Student: What is the target here, and what are we starting from?
Target, Proteophosphoglycan 5 (the sequence may be one domain of it): MTIHRPGLPEDLPPGEALWGRWALLAAIGATTAEEQRASGYRTGLWVDAEGLHHDDSGCTWWTMSRLGEGRFVLYGEDESSGVKWHRTPIDMLAGGPDWLPYDELRDRIEGYELGCVYWYEDGAWARAPYPDDLRDDGLDCGMSGFVDREQVLGELSDRVDDPDGDGVGTAGFLADAEAHRLRPEFLLGRLRPARHDDAPLDLPAVARALDLAGLTGSS
Starting binder, 86 residues: MSLYEKFKKIFNNVMEENGEDLSKDELKEYEEEHEEFLEELDELTREGDKKGVILLRFEYKEFMFEVMEIARANREKKEKKEKKNN

Computed backbone of the complex, before any changes:
């Protein structure tokens, strides 16, 4: 799956599926040390009370928040993308529903610290209209790894034991995460540490992150 | 894409969108300042100074914000002058 430049609402999977993919990847890397650090100083993927986060320690950061009743907001930026730098200001909140976190979003816009907003309601993503001369909105930066389901499976395969070597168990965990019915005891029993990280697995932190993200089916 | 290439992309986008709203002196000044940012980024990266890179990102953001604010102010002055001449 390829994200357009600029992005289209149909480039994104359903909000529940996107949430599940991102949250699963964030949760399997969770540690207690990272849980206690202030969110403004974190990089990588994580989940907290605000939602899901991605920060590449460069020019790209994204947040996805769940507002209940099947509603999500996805916001962030790749600072090299065109929206906030466009000659004629783009109102990236135009047409937004009443439930968006407008105070925070407007504050970021005024400070040139936000470049992209998508929202999900009633089974569909939407965004503000863009002028015809906008060349990108940065959605492809940072979101391609979650939108491309095969890339998510690849990331999981590096972290999940697959004793039969056929990928079926890993695909099952992803499907369960996308449906928000993941059985954590089965996943936790299959996790292994990241190859380039000396820190041991923090299984209690992983379990807490899965629960905080709502992936475990007790809704 | 490296942070170096991202800085270059950001600057190029800002100048493509707003360069007509900057004077020749402003353009020259901002191009020179941008090159200094790129040189500093190269130095910090070569030294492995991760904290320095983070601080430089914040300074770069403030620089780009200033460029946009000046371009916007210049455009508004030009538009007001054009309305009065009608």
């Amino acid at each position: 799956m390829t994200i357009h430049r600029p992005g289209l609402p149909e480039d994104l999977p359903p909000g529940e599926a996107l949430w599940g993919r991102w949250a699963l990847l964030a949760a399997i890397g969770a540690t207690t040390a990272e849980e206690q650090r202030a969110s403004g100083y974190r990089t990588g993927l994580w989940v907290d009370a605000e939602g899901l986060h991605h920060d590449d320690s460069g020019c790209t950061w994204w947040t996805m928040s769940r507002l209940g009743e099947g509603r999500f907001v996805l916001y962030g930026e790749d600072e090299s993308s065109g929206v906030k730098w466009h000659r004629t200001p783009i109102d990236m909140l135009a047409g937004g529903p009443d439930w968006l976190p407008y105070d925070e979003l407007r504050d970021r816009i005024e400070g040139y610290e936000l470049g992209c907003v998508y929202w999900y309601e009633d089974g569909a993503w939407a965004r503000a209209p863009y002028p015809d001369d906008l060349r990108d909105d940065g959605l492809d930066c940072g979101m391609s790894g979650f939108v491309d389901r095969e890339q998510v499976l690849g990331e999981l395969s590096d972290r999940v034991d697959d004793p039969d070597g056929d990928g079926v168990g890993t695909a099952g965990f992803l499907a369960d995460a996308e449906a928000h019915r993941l059985r954590p005891e089965f996943l936790l029993g299959r996790l292994r540490p990241a190859r380039h990280d000396d820190a041991p697995l923090d299984l209690p932190a992983v379990a807490r992150a899965l629960d905080l993200a709502g992936l475990t089916g007790s809704s | 894409m490296s942070l170096y290439e991202k800085f270059k992309k950001i600057f190029n986008n800002v100048m493509e969108e707003n360069g007509e709203d900057l004077s020749k002196d402003e353009l020259k000044e901002y191009e020179e300042e941008h090159e200094e940012f790129l040189e500093e980024l190269d130095e910090l990266t070569r030294e492995g100074d991760k904290k320095g890179v983070i601080l430089l990102r914040f300074e770069y953001k403030e620089f780009m914000f200033e460029v946009m604010e000046i371009a916007r102010a210049n455009r508004e002055k030009k538009e007001k002058k054009e309305k009065k001449n009608n």

Tutor: The target is a protein chain, and the binder is a small helical protein meant to sit on its surface. Everything here is computed: the structures are models, and whether a mutation raises, lowers or keeps affinity is a prediction, not a measurement.

Student: What does the target's site look like?

Tutor: It is mixed. Trp85, Tyr112 and Tyr41 offer aromatic surface. Asp78, Glu79, Glu113 and Asp136 are negative, while Arg5, Arg87 and Arg135 are positive. Around Gly58, Cys59 and Ser80, exposed backbone can hydrogen-bond. The binder meets all this mainly with helix 1 (Leu3 to Glu17) and helix 3 (Arg57 to Arg75).

Student: Take the first variant, Glu69→Ser with Arg75→Thr, both on helix 3. In the starting design Glu69 only grazes the target's Tyr112, while Arg75 lies against Arg87 and hydrogen-bonds to its backbone, despite the like charges. What happens?

Tutor: Predicted affinity decreases sharply, so the starting design remains the current lead. The model no longer places the binder with confidence, so there are no reliable new contacts to read. They can't explain the drop, or say which mutation matters more.

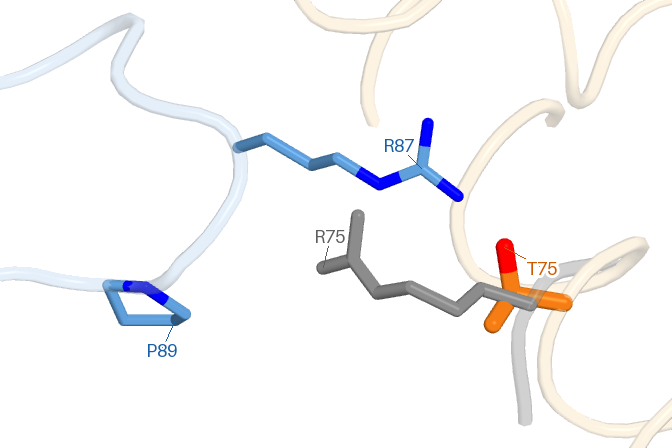
Arg75→Thr beside the target's Arg87 and Pro89, with the old side chain gray, the new one orange and the target's residues blue. Each close-up shows one of several predicted models, with close polar atoms joined by dashes; the discussion ignores those that don't recur across predictions.

Student: What about Arg75→Tyr alone, which replaces that same contact with Arg87?

Tutor: Predicted affinity holds roughly steady, and the current lead stays. Tyr75 rests against Arg87 and Thr88. Nearby, binder Glu17 lets go of Arg87, while Glu20 touches it and Arg72 hydrogen-bonds to the backbone of His86. The likely reason for the near-tie is that these gains and losses offset each other.

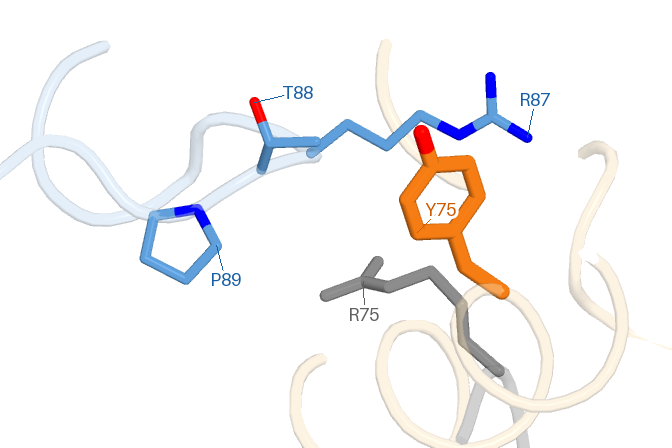
Arg75→Tyr near the target's Arg87, Thr88 and Pro89.

Student: Next, Ile10→Thr on helix 1 and Phe65→Val on helix 3. Ile10 touches the target's Glu79, Ser80 and Trp85; Phe65 touches Tyr112.

Tutor: Here predicted affinity increases clearly, and both mutations carry forward into a new current lead. Thr10 keeps Ser80 and Trp85 but leaves Glu79. Val65 keeps Tyr112 and reaches Trp85 too. Binder Lys6 now also touches Asp78, and Lys61 hydrogen-bonds to the backbone of Gly111. Perhaps the smaller side chains let the helices settle better, but the two were never separated.

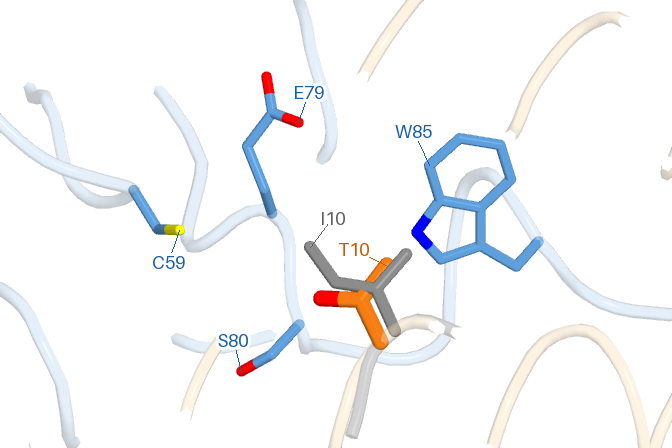
Ile10→Thr near the target's Cys59, Glu79, Ser80 and Trp85.

Student: On that lead, try Glu17→Asn with Arg75→Tyr. Glu17 lies against His86 and Arg87 and hydrogen-bonds to the backbone of Arg87, which Arg75 also contacts.

Tutor: Predicted affinity decreases, so the lead is unchanged. Asn17 merely skims Trp85, His86 and Arg87, while Tyr75 still touches Arg87. Binder Asn18 and Arg72 gain hydrogen bonds to the backbones of Trp85 and Arg87. Farther off, Leu3 loses Gly58, Lys6 loses its packing on Asp78 and Ile54 loses Tyr41. Those lost contacts probably outweigh the gains, though the pair can't be split.

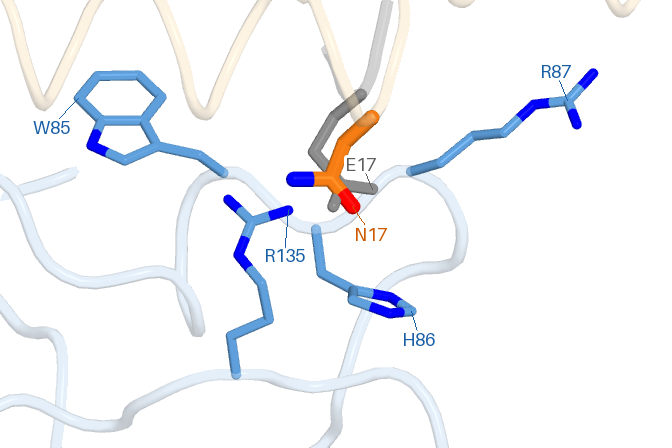
Glu17→Asn near the target's Trp85, His86, Arg87 and Arg135.

Student: Now Glu16→Met and Glu20→Lys. Glu16 forms a salt bridge with the target's Arg135, and Glu20 both touches Arg87 and forms a salt bridge with it.

Tutor: Predicted affinity barely moves, and the current lead stands. Met16 lies against Arg135 without a charge to pair, and Lys20 finds no steady partner. Losing two salt bridges at so little predicted cost suggests they contribute modestly here, perhaps because water weakens charge pairs at a surface.

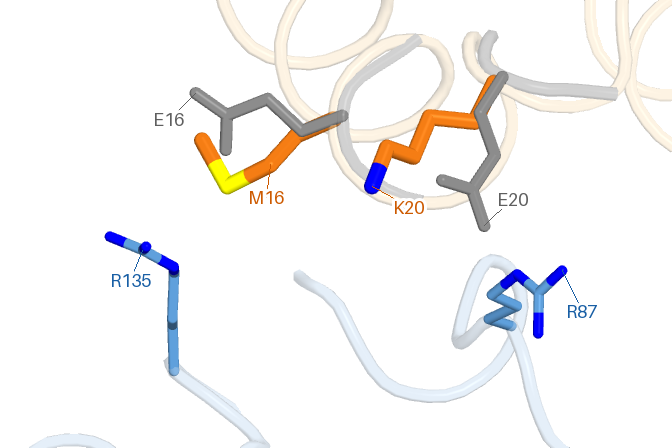
Glu16→Met and Glu20→Lys near the target's Arg87 and Arg135.

Student: Then Lys61→His by itself. In the lead, Lys61 touches Glu79, hydrogen-bonds to the backbone of Gly111 and forms a salt bridge with Glu113.

Tutor: This one gives a clear increase in predicted affinity, so His61 joins Thr10 and Val65 in the current lead. His61 gives up the salt bridge but hydrogen-bonds to Glu79, keeps the bond to Gly111's backbone and lies against Tyr112. Binder Asn18 also gains a hydrogen bond to the backbone of Trp85, while Val65 loses its touch on Trp85. A likely reason is that histidine combines hydrogen bonding with a ring that suits an aromatic neighbor.

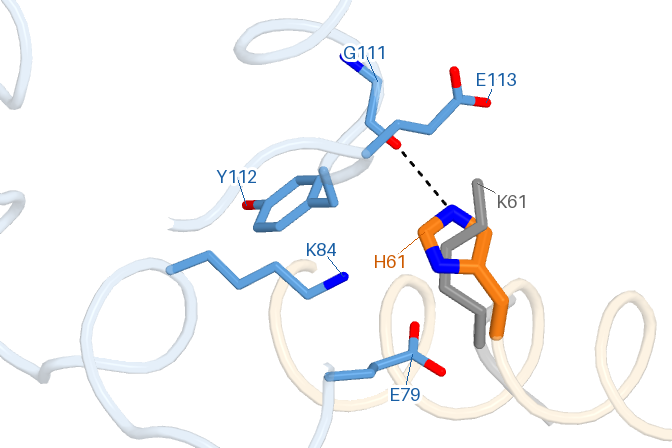
Lys61→His near the target's Glu79, Lys84, Gly111, Tyr112 and Glu113.

Student: What does Lys6→Asp do? Lys6 touches Cys59 and Asp78 and forms a salt bridge with Asp78.

Tutor: Predicted affinity decreases, and Lys6 stays in the lead. Asp6 still touches Cys59 but now puts a negative charge close to the target's own negative Asp78. Repulsion where there was attraction is the likely reason. Binder Lys9 also loses its salt bridge with Asp136, and Glu17 its packing on Arg87, despite small gains by Glu69 and Arg72 at Tyr112 and His86.

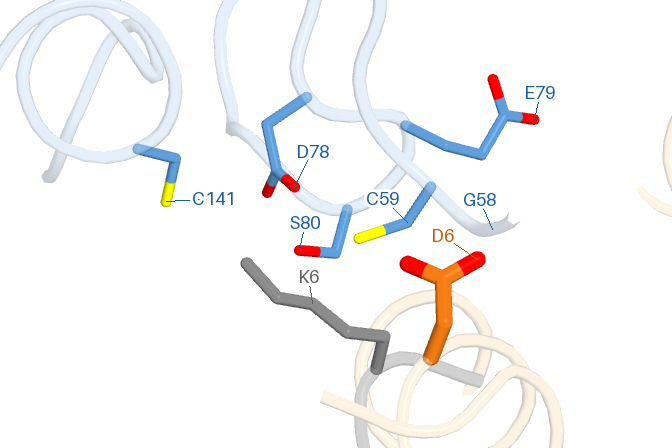
Lys6→Asp near the target's Gly58, Cys59, Asp78, Glu79, Ser80 and Cys141.

Student: Consider Asn13→Ile with Arg57→Lys. Asn13 hydrogen-bonds to the backbone of Ser80; Arg57 does the same at Gly58 and also lies against it.

Tutor: The pair lowers predicted affinity, leaving the lead as it was. Ile13 rests on Ser80 and Trp85, and Lys57 has no steady contact. The whole binder shifts: Met1 moves onto Cys59 and Glu79, Leu3 leaves Gly58, and Lys6 trades its packing on Cys59 and Asp78 for a hydrogen bond to Gly58's backbone. Two hydrogen bonds to the target's backbone are gone, a plausible cause, but this variant can't apportion the loss.

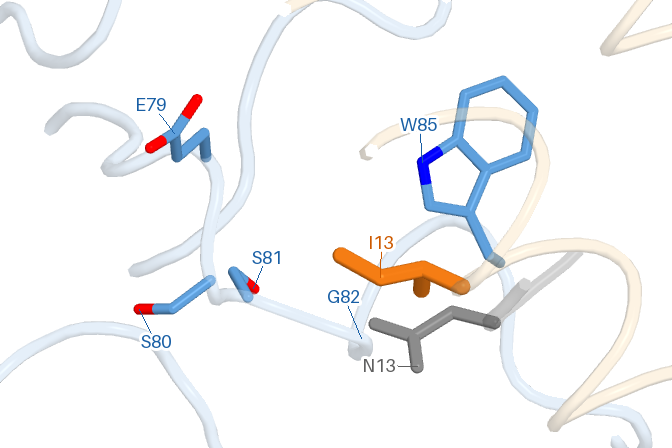
Asn13→Ile near the target's Glu79, Ser80, Ser81, Gly82 and Trp85.

Student: And His61→Gly with Arg75→Leu? His61 has the contacts with Glu79, Gly111 and Tyr112 you described, and Arg75 now lies against Arg87 without a hydrogen bond.

Tutor: Again predicted affinity decreases, with no change of lead. Gly61 makes no steady contact, while Leu75 still touches Arg87. The binder shifts here too, with Leu3 leaving Gly58 and Lys6 losing its salt bridge with Asp78. Glycine has no side chain to replace what histidine was doing, which probably contributes, though Leu75 may share the blame.

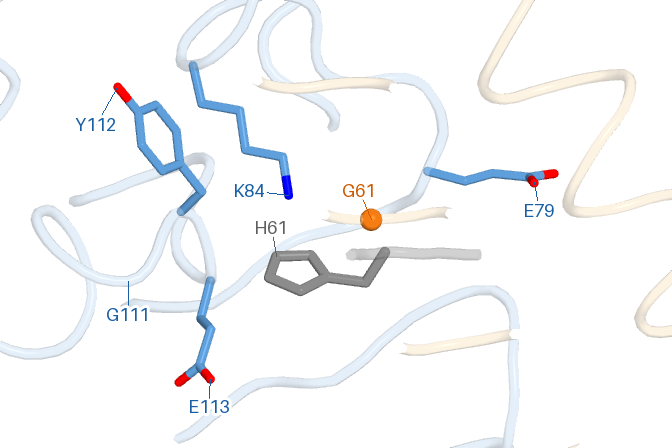
His61→Gly near the target's Glu79, Lys84, Gly111, Tyr112 and Glu113.

Student: Can we see Arg57→Lys alone? Arg57 still lies against Gly58 and hydrogen-bonds to its backbone.

Tutor: Predicted affinity falls a long way, and Arg57 stays. Lys57 only skims Gly58, and the hydrogen bond disappears. Binder Lys6 loses its packing on Asp78 and Lys9 its salt bridge with Asp136, while Glu17 gains one with Arg135. Since lysine is also positive, charge alone evidently isn't enough; arginine's greater capacity for hydrogen bonding is the likely difference.

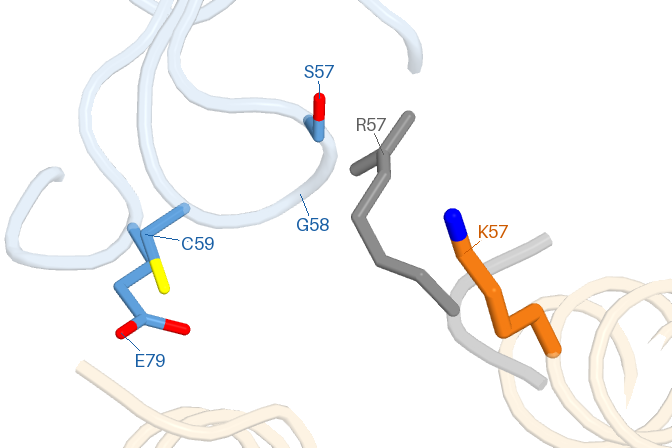
Arg57→Lys near the target's Ser57, Gly58, Cys59 and Glu79.

Student: Next come Leu3→Ile and Glu17→Arg. Leu3 touches Gly58 and Cys59. Glu17 touches Trp85, His86 and Arg87, with a hydrogen bond to Arg87's backbone.

Tutor: Predicted affinity decreases, so neither is kept. Ile3 holds only Cys59. Arg17 touches His86 and finds a new partner in the target's Asp133, through a salt bridge and a backbone hydrogen bond, but it also sits close to the like-charged Arg135. That repulsion, together with the lost contacts at Trp85 and Arg87, may explain the drop, with Ile3's share unknown.

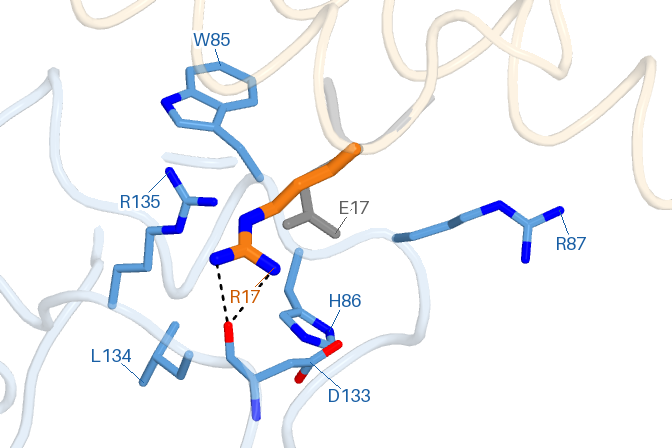
Glu17→Arg near the target's Trp85, His86, Arg87, Asp133, Leu134 and Arg135.

Student: How about Glu16→Leu and Arg57→Ile? Glu16 has its salt bridge with Arg135, and Arg57 its packing and hydrogen bond at Gly58.

Tutor: That combination also decreases predicted affinity, and the lead holds. Leu16 lies against Arg135. Ile57 covers the target's Ser57, Gly58 and Cys59, yet its side chain can't hydrogen-bond, a likely weakness beside exposed backbone. Lys6 gains a hydrogen bond to Thr60 but loses Cys59 and its packing on Asp78, and Leu3 loses Gly58.

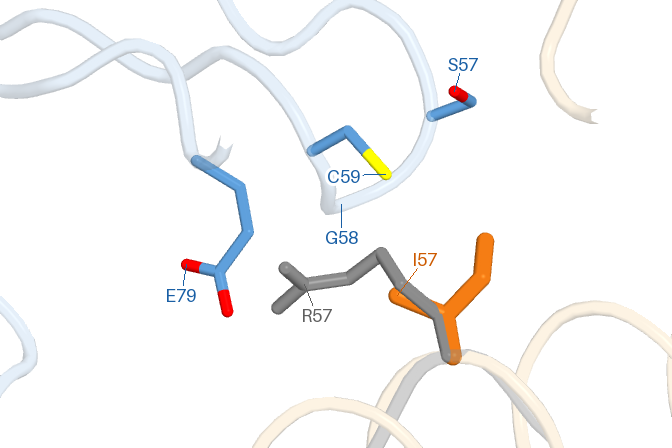
Arg57→Ile near the target's Ser57, Gly58, Cys59 and Glu79.

Student: Now Glu17→Asn with Asn18→His. Glu17 has the same contacts as before, and Asn18 hydrogen-bonds to the backbone of Trp85.

Tutor: Predicted affinity increases clearly, and both mutations enter the current lead. Asn17 still touches Trp85, His86 and Arg87, its side chain still bonds to Arg87's backbone, and its own backbone now bonds to Arg87 as well. His18 keeps the bond at Trp85 and adds contact with Arg87. The extra contacts at Arg87 are a likely reason. Asn17 came out worse alongside Tyr75, so its value seems to depend on its company.

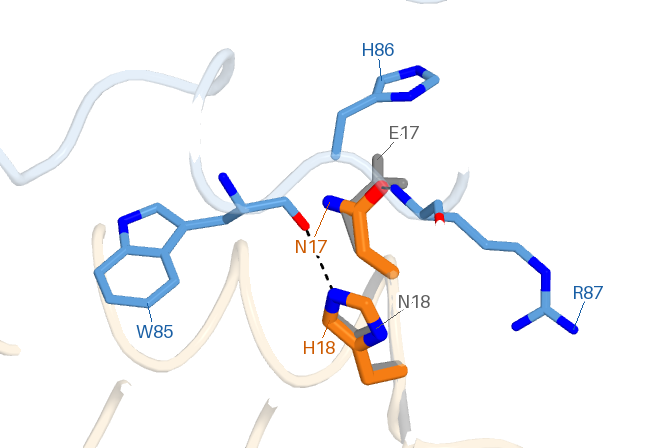
Glu17→Asn and Asn18→His near the target's Trp85, His86 and Arg87.

Student: Suppose those same two positions become Asn17→Phe and His18→Met, replacing the contacts you just described?

Tutor: Predicted affinity decreases, and Asn17 and His18 remain. Phe17 touches the same three residues and Met18 touches Trp85, but the hydrogen bonds at both positions vanish. Binder Glu20 and Asp21 also lose their hold on Arg87. Greasy side chains probably can't replace polar ones beside this backbone.

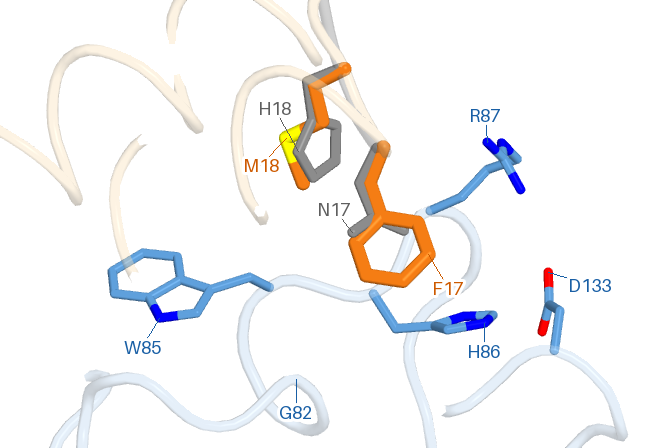
Asn17→Phe and His18→Met near the target's Gly82, Trp85, His86, Arg87 and Asp133.

Student: Then Val14→Tyr and Val65→Met. Val14 rests on Trp85, and Val65 on Trp85 and Tyr112.

Tutor: Predicted affinity decreases sharply, so both valines stay. Met65 keeps its two partners, but Tyr14 leaves Trp85 and only skims Glu79. Thr10 and Asn17 lose Trp85 as well. Tyrosine is much bulkier than valine and may not fit there, though Met65 can't be cleared.

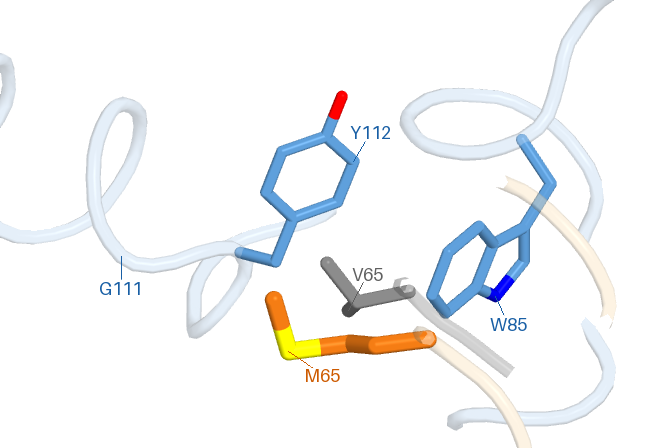
Val65→Met near the target's Trp85, Gly111 and Tyr112.

Student: Finally, Ile54→Thr and Met68→Ala. Ile54 touches Tyr41, and Met68 touches Trp85 and Tyr112.

Tutor: Predicted affinity is about the same, so the lead is retained. Thr54 and Ala68 keep the same partners despite being smaller. Arg72 gains a hydrogen bond to Tyr112 while Val65 loses Trp85. The preserved contacts probably explain the small effect.

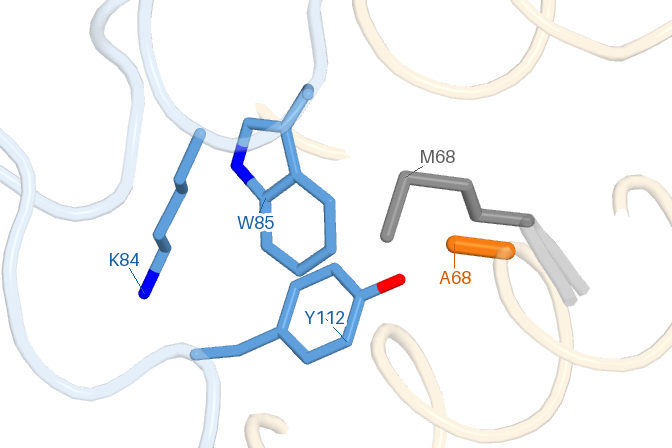
Met68→Ala near the target's Lys84, Trp85 and Tyr112.

Student: So which design ends up best?

Tutor: The lead carrying Ile10→Thr, Asn17 and His18 in place of Glu17 and Asn18, Lys61→His and Phe65→Val. Its predicted affinity is far above the starting design's.
Final binder: MSLYEKFKKTFNNVMENHGEDLSKDELKEYEEEHEEFLEELDELTREGDKKGVILLRFEYHEFMVEVMEIARANREKKEKKEKKNN

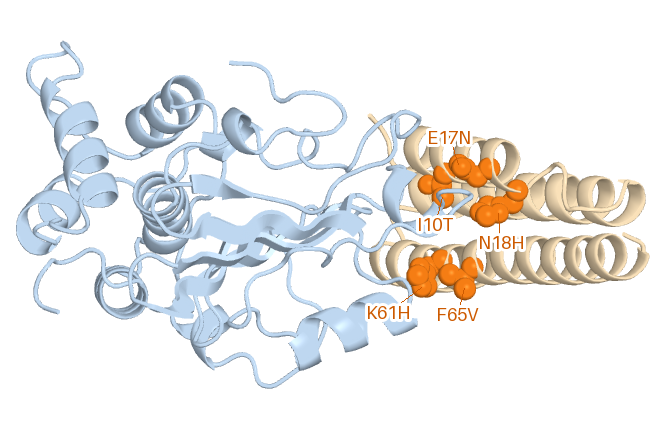
The whole final complex, target pale blue and binder pale orange, with the side chains that differ from the start as orange spheres.

Student: What does this target want from a binder?

Tutor: The predictions most firmly favor arginine at 57, for the backbone at Gly58: lysine alone is costly, and isoleucine does worse in company. They favor a positive residue at 6, facing Asp78, and histidine at 61, which can serve Glu79, Gly111 and Tyr112 together.

Around Trp85 and Arg87, they favor polar side chains at 17 and 18 that hydrogen-bond to backbone, with Asn17 and His18 supported as a pair. Against Trp85, small residues at 10, 14 and 65 look suitable, though those positions were only changed in pairs. Positions 16, 20, 54 and 68 seem more forgiving, and 75 accepts tyrosine about as well as arginine, at least in the starting design.

What to avoid is a negative charge facing Asp78, a greasy side chain where the target's backbone needs a hydrogen-bonding partner, and, more tentatively, bulk at 14 or a positive charge at 17 near Arg135.